# Mutations of an antibody Fv modelled against a NifU homolog

## The starting design

The starting design was an antibody Fv modelled on an alphaproteobacterial NifU homolog involved in iron-sulfur cluster formation.

Target: MTELYNTDILRWTTRIPHTERLQVADATVTKTSRICGSRISADARVQNGVITEFGQEVKACALGQATAAIVGQHVIGLSEDELTDIAARFRHMVKTGEADFPAKWADLALLAPVWEHPGRHGSVMLPFEVLEGLFAEIDTHR

Starting design: VH: QVQLQESGPGLVKPSQTLSLTCSFSGFSLSNPNYGVGWIRQPSGKGLEWLAHIDSDDDKKYNPSLKSRLTISKDTSKNQVSLKITSVTAADTAVYFCARRVWLMETFVDWGQGTLVTVSS VL: DIQMTQSTSSLSASVGDRVTITCRASQDIGYDLSWYQQKPGKAVKLLIYYAKILHSGVPSRFSGSGSGTDYTLTISSLQQEDFATYFCLQYNNYPLTFGQGTKLEIK

All structures and binding outcomes here were computed, not measured. Residues are numbered sequentially along each chain, and antibody residues are marked heavy or light.

Heavy CDR-H2 faced a basic patch on the target's strands: heavy Asp54, Asp56 and Asp58 formed salt bridges with target Lys59, and heavy Asp56 also with target Arg39. In CDR-H3, heavy Trp102 lay against target Lys59 and heavy Leu103 against target Thr13 and Ala62. Heavy Glu105 and light Asp32 both paired with target Arg120, while light Tyr31 and Tyr50 met the target's N-terminal loop. Each variant was compared with the reference, the best design up to that point.

## Heavy D54E and D56E

For heavy D54E with D56E, the prediction was greatly reduced binding. Both aspartates had paired with target Lys59, and the variant could not be placed reliably. Glutamate keeps the charge but adds a methylene, so reach probably mattered at one or both positions.

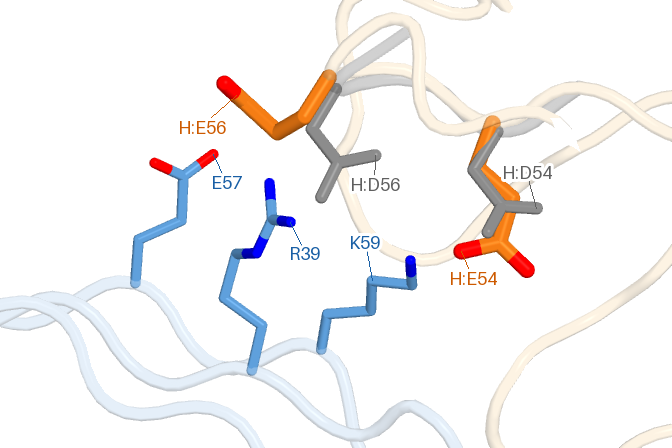
Heavy D54E and D56E overlaid on the earlier pose near target Arg39, Glu57 and Lys59, with old side chains gray, new ones orange and target residues blue. Each close-up shows one of several predicted models, with close polar atoms joined by dashes; only those that persist from model to model count as bonds in the text.

## Light N93D

Predicted binding went up with light N93D. Neither residue at this CDR-L3 position touched the target consistently, although light Ile53 gained contact with target Leu10. The contacts did not readily explain the gain. This variant became the reference.

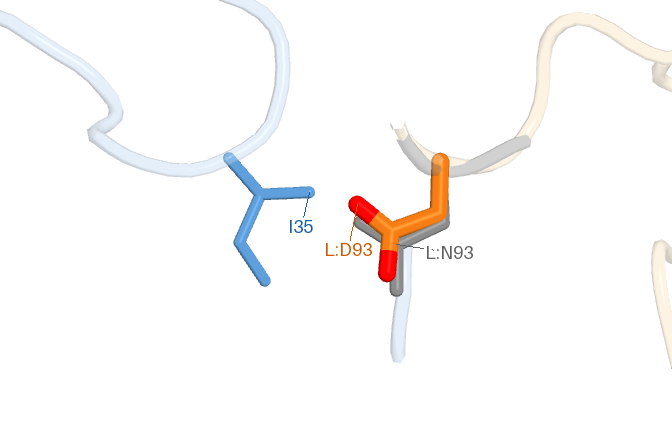
Light N93D near target Ile35.

## Heavy D54K

With heavy D54K, the modelled Fv gripped the target far worse. The salt bridge to target Lys59 gave way to an uncertain pose, plausibly because two positive charges would now face each other.

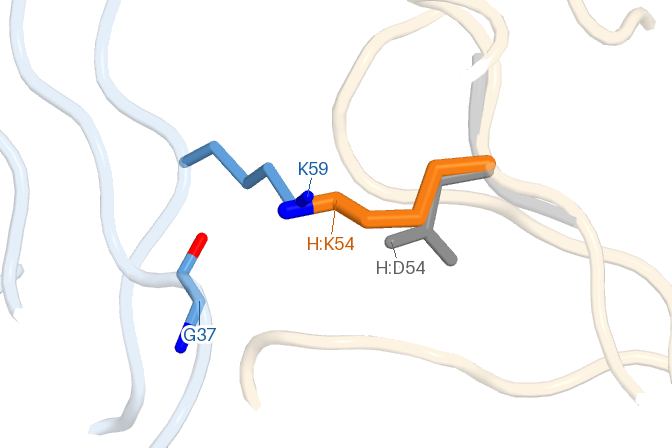
Heavy D54K overlaid on the earlier pose near target Gly37 and Lys59.

## Heavy W102E and light Y50H

Under heavy W102E and light Y50H, the predicted interface became much weaker. In the reference, the tryptophan covered target Cys36 and Lys59, while the CDR-L2 tyrosine lay against target Tyr5 and Ala62 and hydrogen-bonded to the latter's backbone. No dependable pose remained, and either loss of aromatic surface could have been responsible.

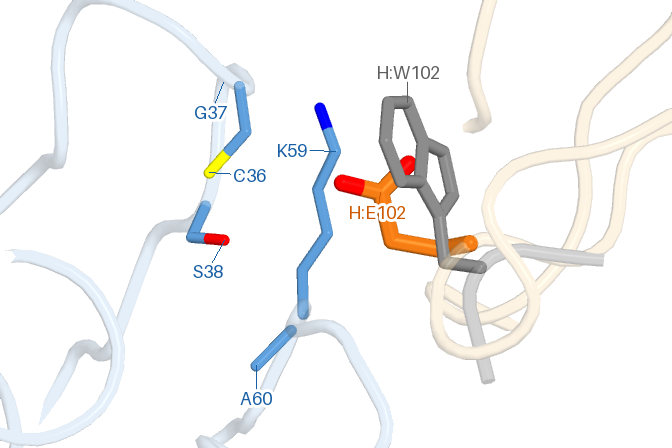
Heavy W102E overlaid on the earlier pose near target Cys36, Lys59 and Ala60.

## Heavy L103I and light D32E

When heavy L103I and light D32E were made, predicted binding fell steeply. The leucine had nestled among target Thr13, Ala62 and Gln65, sharing a backbone hydrogen bond with Ala62, and the CDR-L1 aspartate had paired with target Arg120. The pose became unreliable, suggesting that altered branching, added length or both spoiled a close fit.

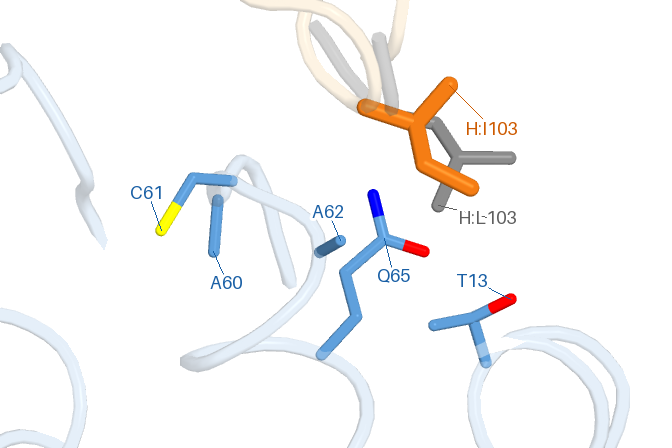
Heavy L103I near target Thr13, Ala62 and Gln65.

## Heavy E105V

Heavy E105V was predicted to reduce binding severely. The glutamate had rested on target Cys61 and paired with target Arg120. Valine, short and uncharged, cannot make that salt bridge, which may explain why no clear pose emerged.

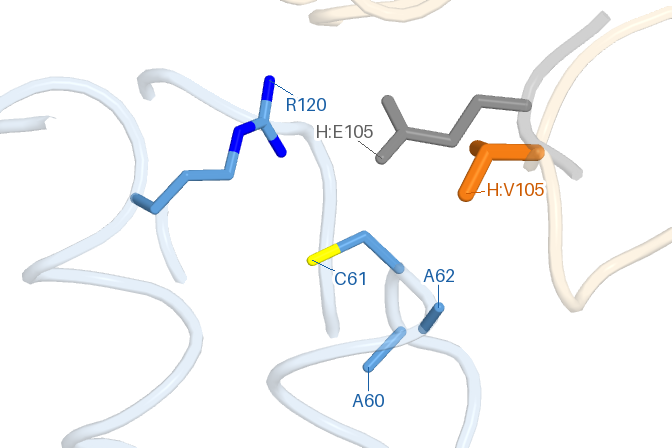
Heavy E105V near target Cys61 and Arg120.

## Heavy W102F, heavy E105N and light K52S

Computed binding went far down with heavy W102F, heavy E105N and light K52S. These mutations shrank the ring over target Cys36 and Lys59 and removed the charges paired with target Arg120 and Glu3. The complex was poorly defined, and their effects could not be separated.

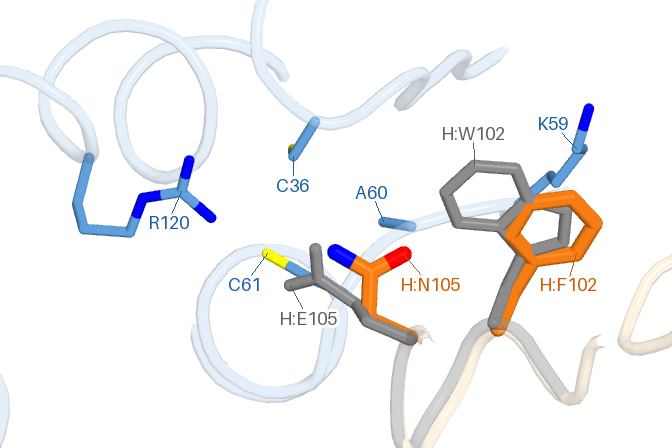
Heavy W102F and E105N near target Cys36, Lys59, Cys61 and Arg120.

## Heavy L103W, light Y31T and light D32W

With heavy L103W, light Y31T and light D32W, the predicted grip was far poorer. Bulky rings replaced the residues beside target Ala62 and Arg120, and threonine replaced a tyrosine spanning target Leu4, Tyr5 and His117. Crowding, lost packing or both may have left the Fv without a credible pose.

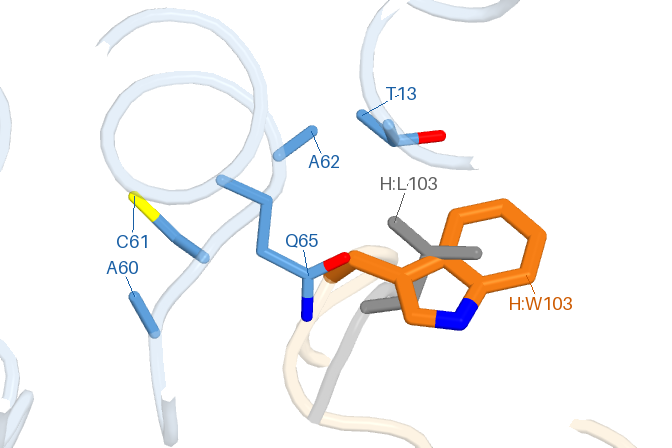
Heavy L103W near target Thr13, Ala62 and Gln65.

## Heavy W102Y, light Y50G and light Y94M

Under heavy W102Y, light Y50G and light Y94M, the modelled interface weakened greatly. Light Tyr94 had made no lasting contact, but glycine removed the ring against target Tyr5 and Ala62, and tyrosine offered target Cys36 and Lys59 less surface than tryptophan. The placement was uncertain, and no single cause was isolated.

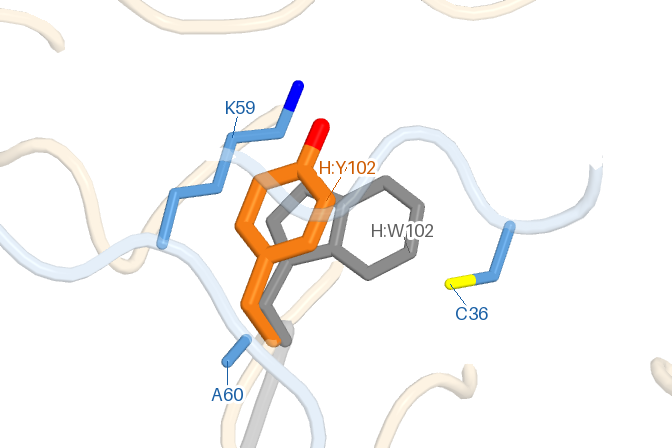
Heavy W102Y overlaid on the earlier pose near target Cys36, Lys59 and Ala60.

## Heavy K60R

When heavy K60R was made, predicted binding stayed about level. The CDR-H2 lysine had no persistent partner, and arginine only grazed target Arg34, Ile35 and Gly37, apparently too lightly to matter. The mutation was set aside.

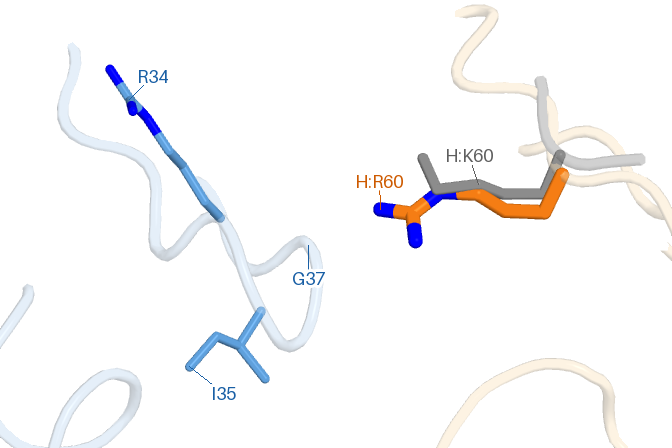
Heavy K60R near target Arg34, Ile35 and Gly37.

## Heavy P32V

For heavy P32V, the prediction was enhanced binding. The CDR-H1 proline had touched target Glu57, whereas valine reached target Lys59 as well. Heavy Asn33 gained a hydrogen bond to the backbone of target Val58, although heavy Asp58 lost its salt bridge. Releasing proline's constraint may have let the loop settle against the strand. This variant became the reference.

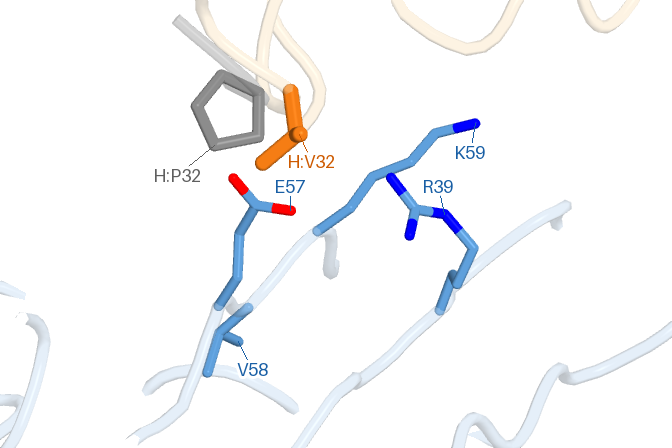
Heavy P32V near target Glu57, Val58 and Lys59.

## Heavy E105N and light D32N

Predicted binding dropped sharply with heavy E105N and light D32N. Both salt bridges to target Arg120 disappeared. The heavy asparagine only brushed target Cys61, and the light one target Tyr5 and Arg120. Heavy Asp58 regained its salt bridge, while heavy Asn33 lost its bond to target Val58. Leaving the arginine without either acidic partner was the likely cost.

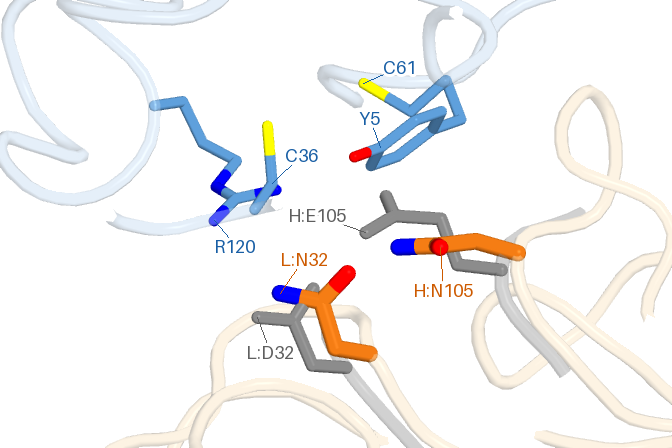
Heavy E105N and light D32N near target Tyr5, Cys61 and Arg120.

## Light D32N

With light D32N alone, the modelled Fv gripped about as well as the unchanged reference. A hydrogen bond to target Arg120 replaced the salt bridge. This charge thus seemed dispensable while heavy Glu105 remained, implicating heavy E105N in the preceding loss.

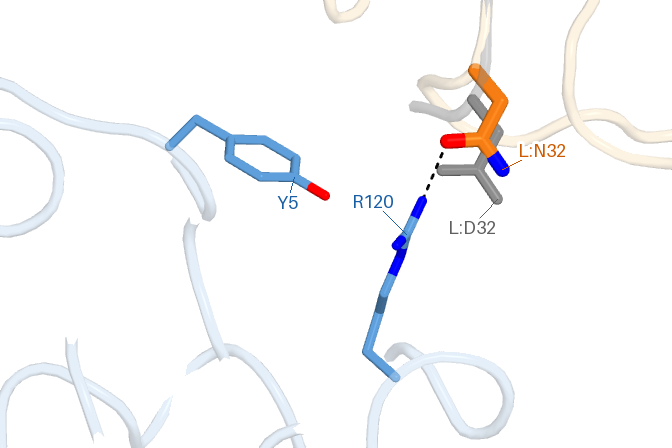
Light D32N near target Tyr5 and Arg120.

## Light D32N, K52A and N92Y

Under light D32N, K52A and N92Y, the predicted interface became stronger. Light Asn32 again hydrogen-bonded to target Arg120, and light Tyr92 lay on target Gly119, where asparagine had made no regular contact. Light Ala52 gave up the salt bridge to target Glu3 and only skimmed the N-terminus, but light Tyr31 and Ile53 gained contacts with target Thr2 and Met1, respectively. Heavy Asn33 lost its bond to target Val58.

As light D32N alone had changed little, the gain probably involved one or both of the other mutations. All three were carried forward.

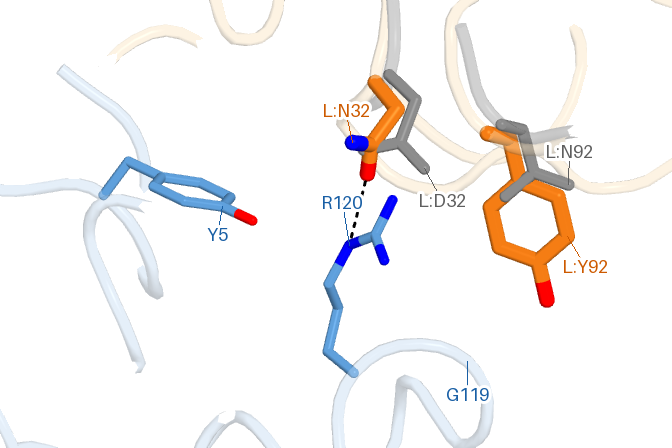
Light D32N and N92Y near target Tyr5, Gly119 and Arg120.

## Heavy E105F

When heavy E105F was introduced, computed binding fell far below the reference. The contacts with target Cys61 and Arg120 gave way to an ill-defined pose. Since valine, asparagine and phenylalanine all accompanied large losses, the missing carboxylate was a likelier cause than size.

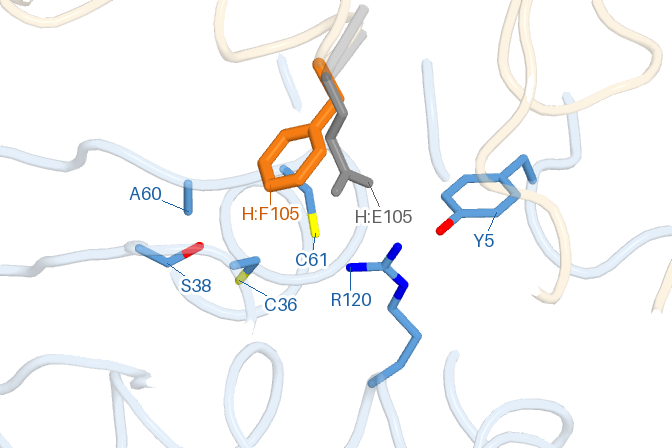
Heavy E105F near target Cys61 and Arg120.

## Heavy N33V

Heavy N33V was predicted to reduce binding greatly. The CDR-H1 asparagine had hydrogen-bonded to target Gln65, which a valine side chain cannot do. No trustworthy pose was found, suggesting that this position needed a polar group.

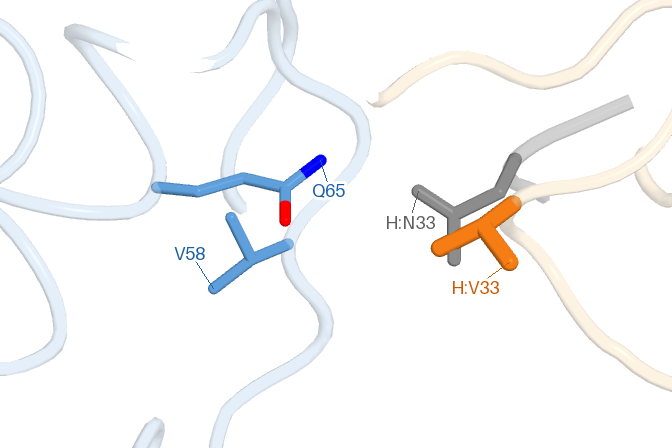
Heavy N33V near target Val58 and Gln65.

## Heavy N33Q and K60R

Predicted binding rose with heavy N33Q and K60R. The longer amide kept the bond to target Gln65 and also reached the backbone of target Val58, while the arginine bonded to the backbone of target Arg34. Light Tyr91 and Tyr92 gained hydrogen bonds to target Arg120 and Gly119, respectively. Heavy Asp56 gained packing against target Lys59, and heavy Leu103 lost contact with target Gln65.

Heavy K60R had been neutral in an earlier reference, which pointed towards the glutamine, but the two may have cooperated. Both were retained.

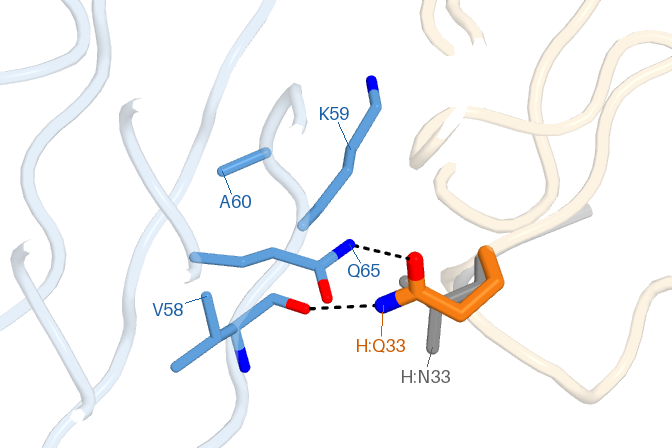
Heavy N33Q near target Val58, Lys59 and Gln65.

## The final design

The best design carried heavy P32V, N33Q and K60R with light D32N, K52A, N92Y and N93D. It had a confidently modelled interface and was predicted to bind far better than the starting design.

Final design: VH: QVQLQESGPGLVKPSQTLSLTCSFSGFSLSNVQYGVGWIRQPSGKGLEWLAHIDSDDDKRYNPSLKSRLTISKDTSKNQVSLKITSVTAADTAVYFCARRVWLMETFVDWGQGTLVTVSS VL: DIQMTQSTSSLSASVGDRVTITCRASQDIGYNLSWYQQKPGKAVKLLIYYAAILHSGVPSRFSGSGSGTDYTLTISSLQQEDFATYFCLQYYDYPLTFGQGTKLEIK

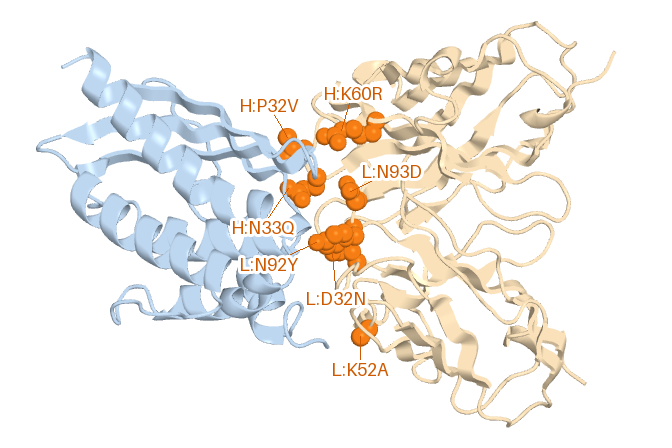
The final complex, with the target pale blue, the binder pale orange and side chains differing from the start as orange spheres.

## What the target wants from a binder

The predictions favored acidic partners for two basic target residues: aspartates at heavy 54 and 56 for Lys59, and glutamate at heavy 105 for Arg120. With that glutamate present, a neutral amide sufficed at light 32. Heavy Trp102 and Leu103 and light Tyr31 and Tyr50 supplied the packing, although they were only ever replaced alongside other mutations.

Around this core, the predictions favored valine at heavy 32 and an amide at heavy 33 able to reach target Gln65 and the Val58 backbone. Aspartate at light 93 helped for unclear reasons, while arginine at heavy 60, alanine at light 52 and tyrosine at light 92 were supported only in combination.

The changes to avoid were reversing the charge at heavy 54, lengthening both aspartates at heavy 54 and 56, removing the carboxylate at heavy 105 and placing a nonpolar residue such as valine at heavy 33.